Sequence edits in a minibinder modelled against an Ignavibacteriota glyoxalase

Target glyoxalase, possibly a single domain: MKLTTGIGGTFIFSENPKELADWYTKMFGFNFEGGGSAFYQVFINLDQEDQSKKIDFHFAIMKGNESYKREVKEETDNMYGDQNYMLNIRTENIENLISHLTENGVVIIKTEDYDYGKFAWVRDPEGNRIELYQPLFPA

Starting binder, 85 residues: SNPFVIYYYRKIQRKAAKQRAAKFALENKEVEDPEKVEELIEEYYEVIKQIIALVKQGDPSYEEEIEELFEEADEIYDEIEELLQ

Here is the predicted structure of the unmutated complex.
């Protein structure tokens, strides 16, 4: 038997989780459940060993305390910036997403175009760096 | 959907992740010969581009050539890893 069945989700801590969740909704079209101190959205994946089974992945924004506030340091030229991990958000049209974000005042840190996919990087209002990704083939 | 294309697309994505990881490592580690590592990363990417071009044709008759290109990519990446140690 395997020790684990996959990554069940990820979450970020926020001083203002409602406001941050609203931002993710406005910028990326997320649709959160919950409220108060925890907002979450379930995304559906397939089980790696049995693709007839669905596996939930939870993205959550949870109330944190002041010690979890991310300080934005000097931007770096590499694609990951100053973070230990980073959310990757898929889109089918990165140019349209970039246009939507810039129209709403979001700064695009960098873009990179490869034959296997297109990438862009932004920060949310609390300084979390996010990778935007358009895969070459529909998944 | 073409099962041939889907199968190789997944393999391409694993190689793409390695290319991006190598670029990140080059920028965040002291490397004795960074120009050589950068050259190998570009060579690796060129092989990936060749694989993509063949996979996009959706024709299983290219399977042997595609597998040979994946082996070539693996050899280049092994060299990258040695230089990044």
């Amino acid at each position: 038997m395997k020790l684990t069945t996959g990554i069940g989700g990820t979450f970020i801590f926020s001083e203002n989780p409602k406001e941050l969740a609203d931002w993710y909704t406005k910028m990326f079209g997320f649709n959160f459940e919950g409220g108060g101190s925890a907002f979450y959205q379930v995304f559906i994946n397939l089980d790696q060993e049995d693709q007839s089974k669905k596996i939930d992945f939870h993205f959550a924004i949870m109330k944190g305390n002041e010690s979890y506030k991310r300080e934005v340091k000097e931007e770096t030229d590499n694609m990951y910036g100053d973070q230990n991990y980073m959310l990757n958000i898929r889109t089918e049209n990165i140019e349209n997403l970039i246009s939507h974000l810039t129209e709403n005042g979001v700064v695009i840190i960098k873009t990179e175009d490869y034959d296997y996919g297109k990438f862009a990087w932004v920060r949310d209002p609390e300084g979390n760096r996010i990778e935007l990704y358009q895969p070459l083939f529909p998944a | 959907s073409n099962p041939f294309v889907i199968y190789y697309y997944r393999k391409i994505q694993r190689k793409a992740a390695k290319q991006r990881a190598a670029k990140f490592a080059l920028e965040n580690k002291e490397v004795e010969d960074p120009e050589k590592v950068e050259e190998l990363i570009e060579e690796y990417y060129e092989v990936i581009k060749q694989i993509i071009a063949l996979v996009k044709q959706g024709d299983p008759s290219y399977e042997e050539e595609i597998e040979e290109l994946f082996e070539e990519a693996d050899e280049i990446y092994d060299e990258i890893e040695e230089l990044l140690q």

The site comprised strand residues of the target, including Y114, F119, E131 and Y133, and loops bearing Y80, D115, Y116, L136 and F137. The binder met it with helix 1 (contacts from positions 5 to 24) and helix 2 (45 to 56). All structures and effects on binding were inferred from computed models, and none was measured.

1. V to M at position 5 had no appreciable effect on predicted binding. The binder's V5 had rested against target F137, whereas methionine found no stable partner, suggesting that this contact contributed little. The edit was not kept.

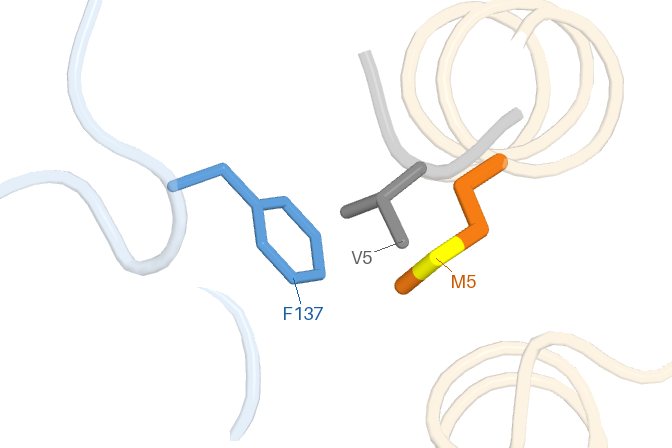
V to M at position 5 beside target F137, with the old side chain gray, the new one orange and target residues blue. These views use one predicted model apiece and draw its polar contacts as dashes; some don't hold up in repeat predictions, and the text doesn't count them.

2. With F to E at position 24 and E to K at position 27, the complex was predicted to bind about as tightly as the starting design. Binder E24 still lay against target Y80 and also reached N78. Binder K27 gained a salt bridge and a backbone hydrogen bond with target D77, but approached the like charge of K110. Gains and costs may have cancelled, and neither edit was kept.

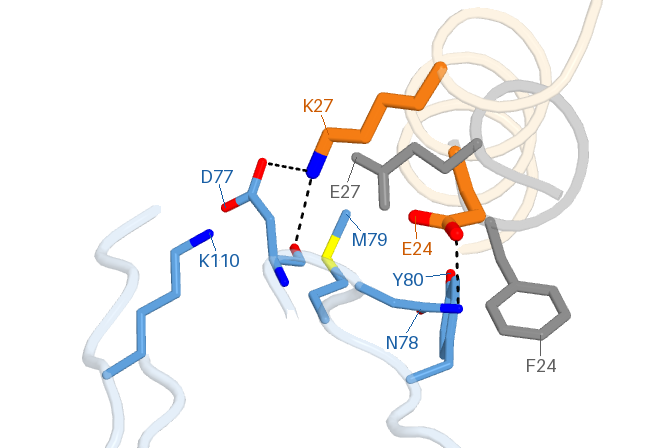
Edits at positions 24 and 27, with target D77, N78, Y80 and K110.

3. For R to I at position 20 with Y to S at position 45, predicted binding deteriorated sharply, and the binder could not be placed reliably. Binder R20 had lain against target Y116 and F119 and formed a salt bridge with E131. Binder Y45 had contacted target Y114 and Y116 and hydrogen-bonded to D115. Losing the charge, the ring or both could explain the result.

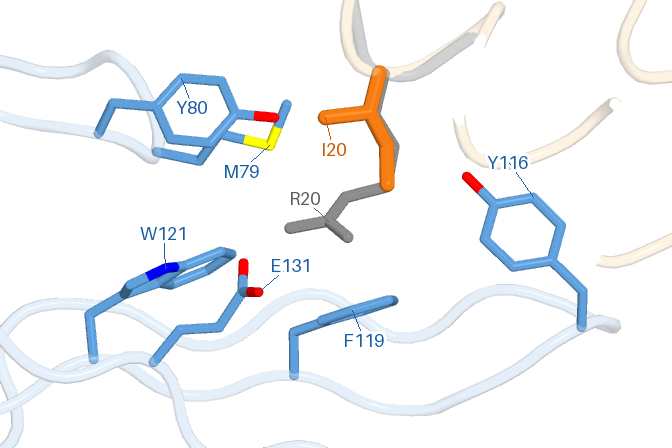
R to I at position 20, laid onto the earlier pose, with target Y116, F119 and E131.

4. A binder carrying Q to I at position 19 and R to F at position 20 was predicted to underperform the starting design by a wide margin. No dependable complex emerged. Isoleucine could not reproduce the hydrogen bond from binder Q19 to target Y116, and phenylalanine offered no charge for target E131.

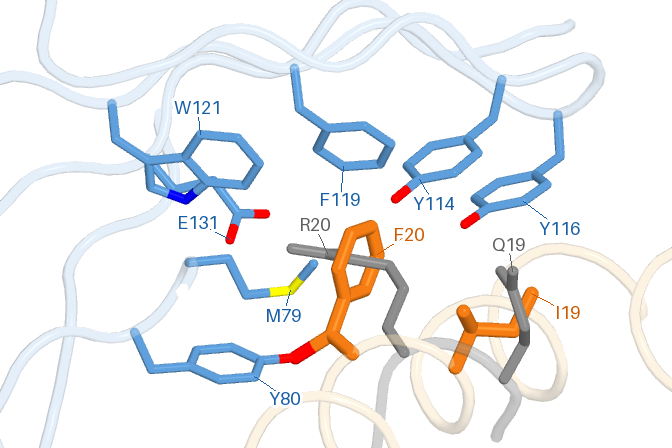
Edits at positions 19 and 20, with target Y116, F119 and E131.

5. The variant with R to T at position 10, E to S at position 27 and Y to W at position 45 was severely impaired in predicted binding. Its placement was uncertain. Binder R10 and E27 had only grazed the target, making position 45 the likeliest cause. Tryptophan is larger than tyrosine and lacks its hydroxyl, so it may have fitted poorly beside target D115.

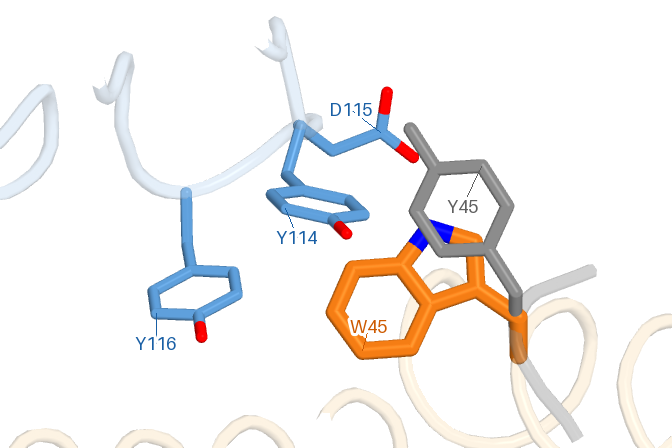
Y to W at position 45, with target Y114, D115 and Y116.

6. Given E to F at position 27, Y to H at position 45 and K to W at position 49, predicted binding dropped steeply. The model settled on no clear arrangement. Binder Y45 and K49 had both met target D115, and a shorter ring at one position and a bulky, uncharged one at the other plausibly disrupted that fit. The starting design remained the best design so far.

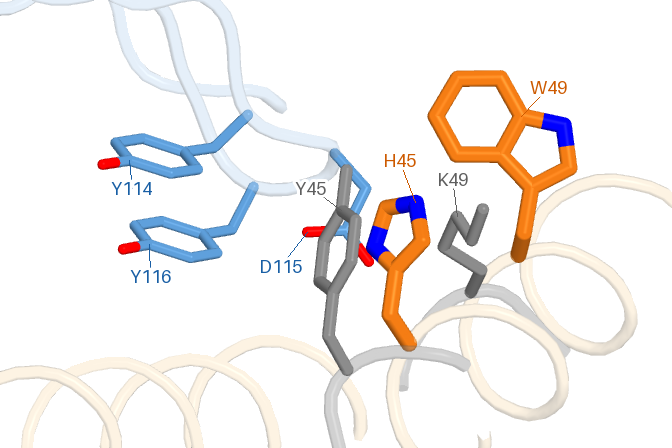
Edits at positions 45 and 49, with target Y114, D115 and Y116.

7. I to Q at position 6 improved predicted binding. Neither side chain touched the target consistently, so the contacts did not explain the gain. The edit was carried forward.

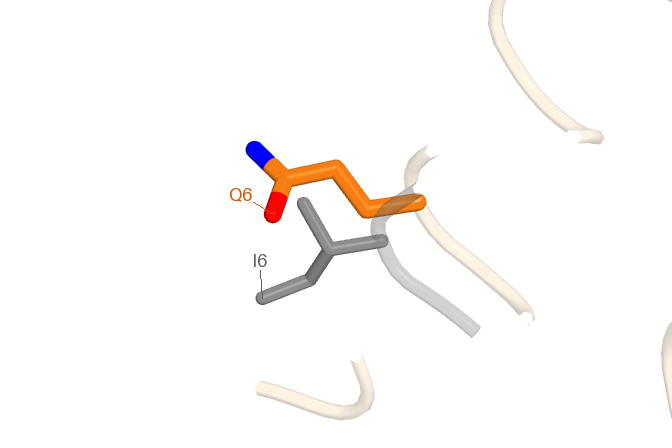
I to Q at position 6, with no target residue close enough to be drawn.

8. With Y to L at position 9, A to V at position 16 and Q to W at position 19, the complex was predicted to bind far less tightly than the best design so far. It could not be modelled with confidence. Binder Y9 had leaned on target L136 and F137, while A16 and Q19 both met target Y116. Enlarging both of the latter may have crowded that tyrosine.

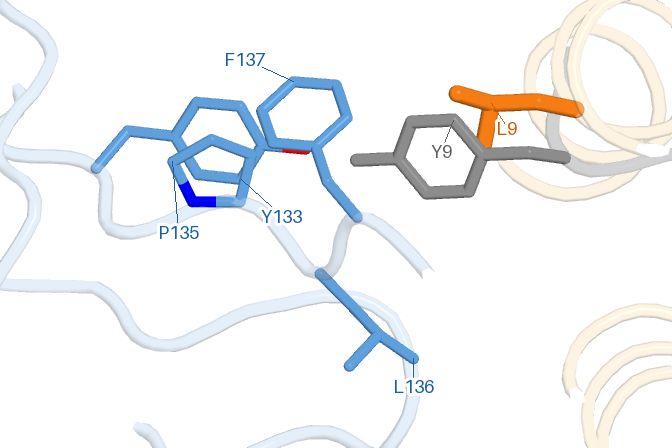
Y to L at position 9, with target Y133, P135, L136 and F137.

9. For V to L at position 5, Q to M at position 19 and I to M at position 48, predicted binding deteriorated greatly. No reliable binding mode was found. Position 5 had already tolerated methionine, and binder I48 had only brushed target Y116. Loss of the hydrogen bond from binder Q19 to Y116 was therefore a reasonable suspect, though it was not isolated.

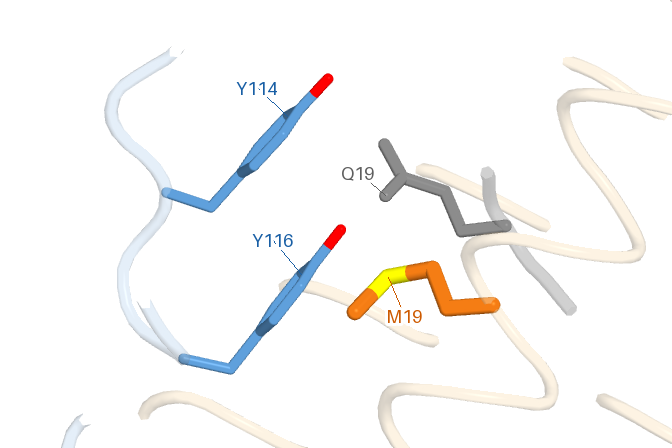
Q to M at position 19, with target Y114 and Y116.

10. A binder with Q to L at position 19 and R to K at position 20 was predicted to fall far short of the best design so far. Its position on the target was unresolved. In the preceding model, binder R20 also contacted target M79 and hydrogen-bonded to Y80. Lysine retained the charge but lacked arginine's flat, multiply donating end group, while leucine removed the polar group at position 19. Either loss could have been responsible.

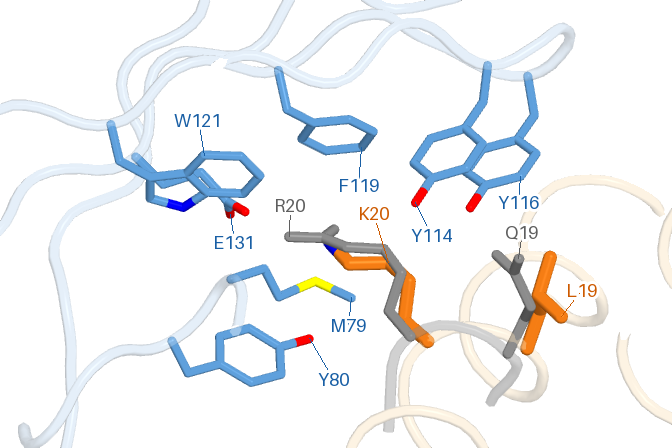
Edits at positions 19 and 20, with target M79, Y80, Y116 and E131.

11. The variant with I to W at position 52 was strongly impaired in predicted binding. Binder I52 had nestled among target D115, Y116 and L136, and with tryptophan no credible complex was obtained. This lone edit accounted for the loss, probably because the space could not take so large a ring.

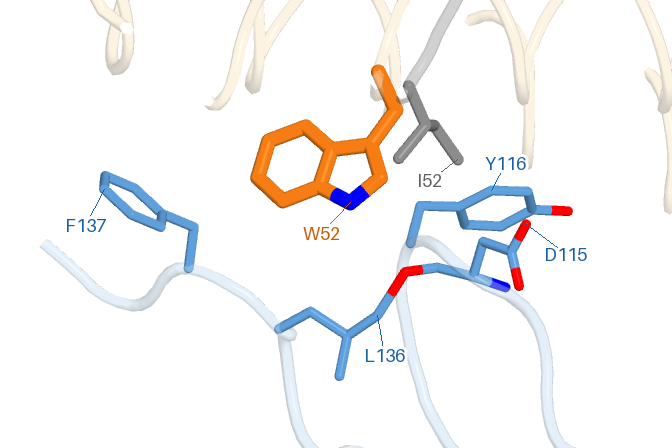
I to W at position 52, with target D115, Y116 and L136.

12. Given Q to E at position 13 and Q to H at position 19, predicted binding rose. Binder Q13 had by then only skimmed target Y133, whereas E13 hydrogen-bonded to it and formed a salt bridge with target R90. Binder H19 preserved the hydrogen bond to target Y116 and added contact with Y114, although binder K23 lost its hydrogen bond to Y114. Either edit could have supplied the gain, and both were carried forward.

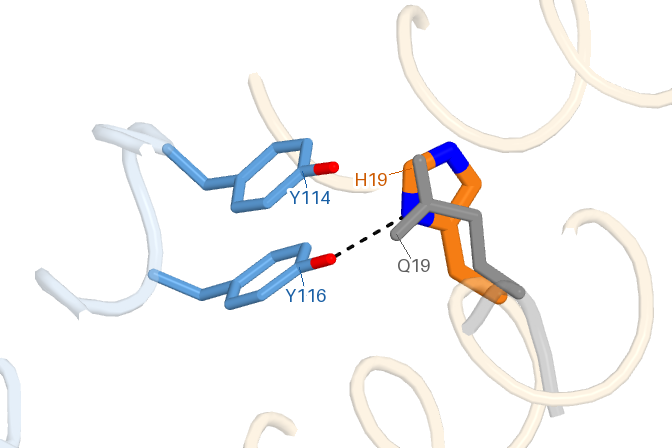
Q to H at position 19, with target Y114 and Y116.

13. Q to D at position 85 left predicted binding essentially unchanged. This terminal loop residue of the binder made no lasting contact with the target in either form, and the edit was not kept.

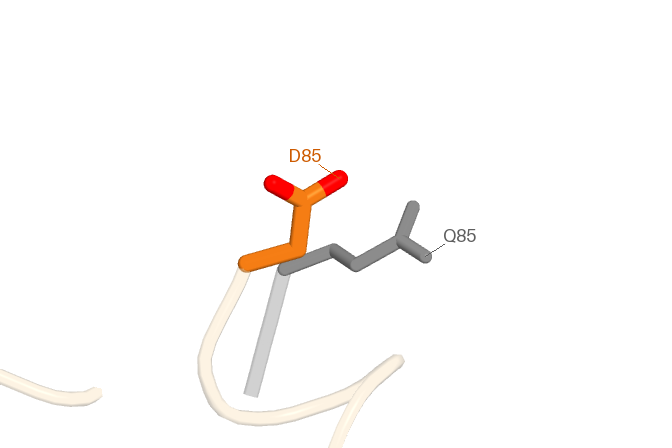
Q to D at position 85, with no target residue near enough to be drawn.

14. With Y to F at position 9 and I to D at position 52, the complex was predicted to bind much less tightly than the best design so far. Binder F9 stayed against target L136 and F137, exchanging P135 for P138. Binder D52, however, gave up isoleucine's packing and set a negative charge beside target D115, the likelier source of harm. Binder H19 also lost packing on target Y116, and binder Y45 lost a hydrogen bond to D115. New contacts from binder V5 and K56 evidently did not compensate.

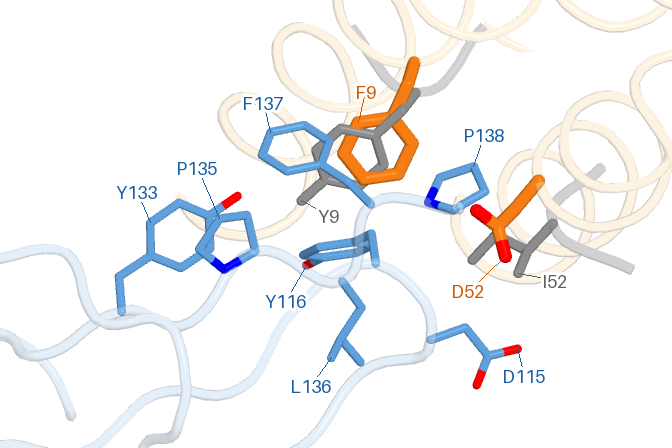
Edits at positions 9 and 52, with target D115, Y116, L136, F137 and P138.

15. For Y to R at position 9, A to M at position 17 and K to Q at position 49, predicted binding improved. Binder R9 lay along target F137 and A139, though near the like charge of R90. Binder Q49 added a hydrogen bond to target D115, and M17, like the alanine before it, made no steady contact. Binder Q6 now hydrogen-bonded to the backbone of target P138, while the bond from E13 to target Y133 and one from Y45 to target D115 disappeared. No single edit could be credited, and all three were carried forward.

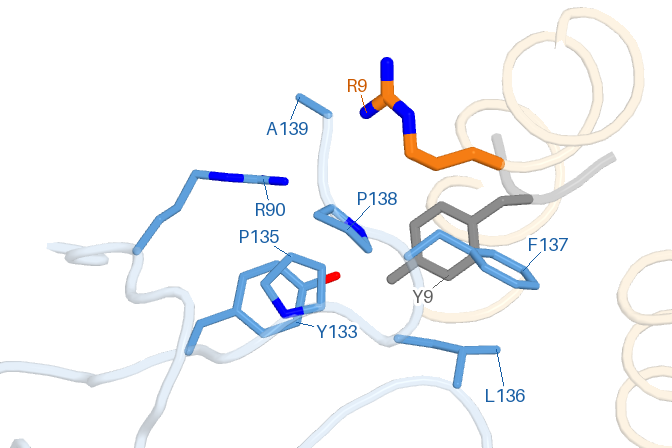
Y to R at position 9, with target R90, F137, P138 and A139.

16. A binder with A to G at position 22, K to L at position 23 and Q to K at position 49 was predicted to underperform the best design so far by a large margin. Binder L23 still touched target Y114. Binder K49 lost the hydrogen bond to target D115, but lysine had served there in earlier designs, so the contacts hardly explained the size of the loss. Glycine at position 22, which did not engage the target, may have destabilized helix 1.

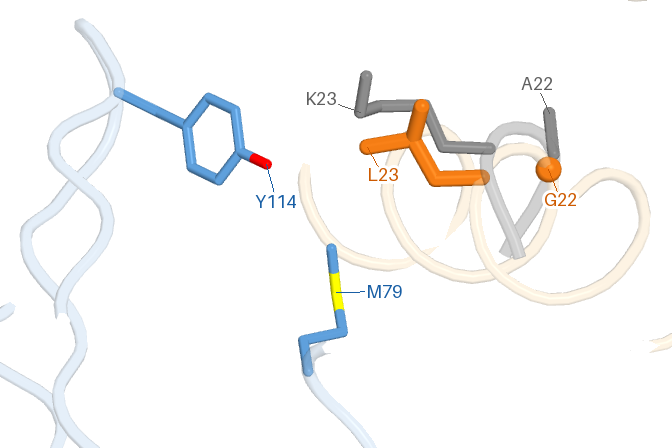
Edits at positions 22 and 23, with target M79 and Y114.

17. The variant with E to L at position 13, R to M at position 20 and F to W at position 24 was greatly impaired in predicted binding. Binder M20 kept arginine's contacts with target M79, Y116 and F119, and W24 remained on target Y80. However, the salt bridges to target R90 and E131 both vanished, as did the binder's contacts with target P138 and A139. The lost charge pairs probably outweighed the few contacts gained elsewhere.

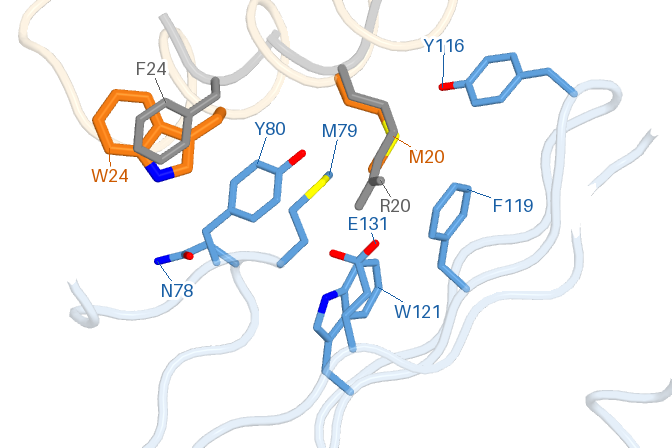
Edits at positions 20 and 24, with target M79, Y80, F119 and E131.

The best design overall was variant 15, which had a confidently modelled interface and was predicted to bind far better than the starting design. It carried Q6, R9, E13, M17, H19 and Q49.

Final binder: SNPFVQYYRRKIERKAMKHRAAKFALENKEVEDPEKVEELIEEYYEVIQQIIALVKQGDPSYEEEIEELFEEADEIYDEIEELLQ

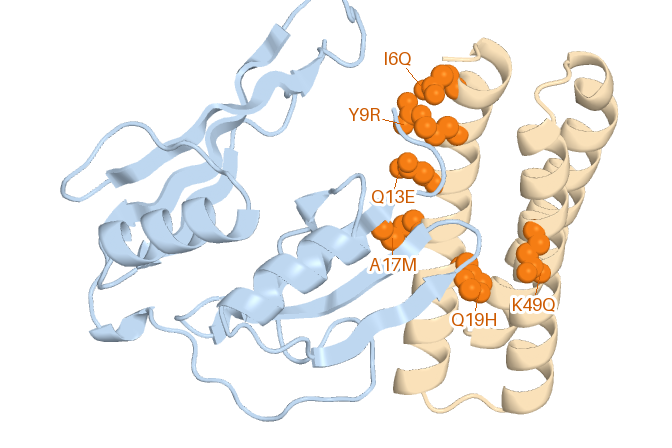
The final complex, with the target pale blue, the binder pale orange and side chains that differ from the start as orange spheres.

The predictions favored a binder that surrounded target Y116 and paired with the charges nearby. On helix 1, this meant small A16, a hydrogen-bonding side chain such as histidine or glutamine at position 19, and R20, combining packing with a salt bridge to target E131. Glutamate at position 13 complemented target R90. On helix 2, they favored Y45 against target Y114, D115 and Y116, a polar residue such as Q49 beside D115, and the moderately sized, nonpolar I52. Binder Q6, R9, V55 and K56 engaged the target loop from L136 to A139, while positions 5, 24 and 85 tolerated some change.

The clearest thing to avoid was a bulky ring at position 52. The predictions also disfavored variants with an acid there, a largely nonpolar residue at position 19, any tested replacement of R20 or Y45, or glycine at position 22 alongside leucine at 23. Those edits always came with others, so their individual costs remained inferences.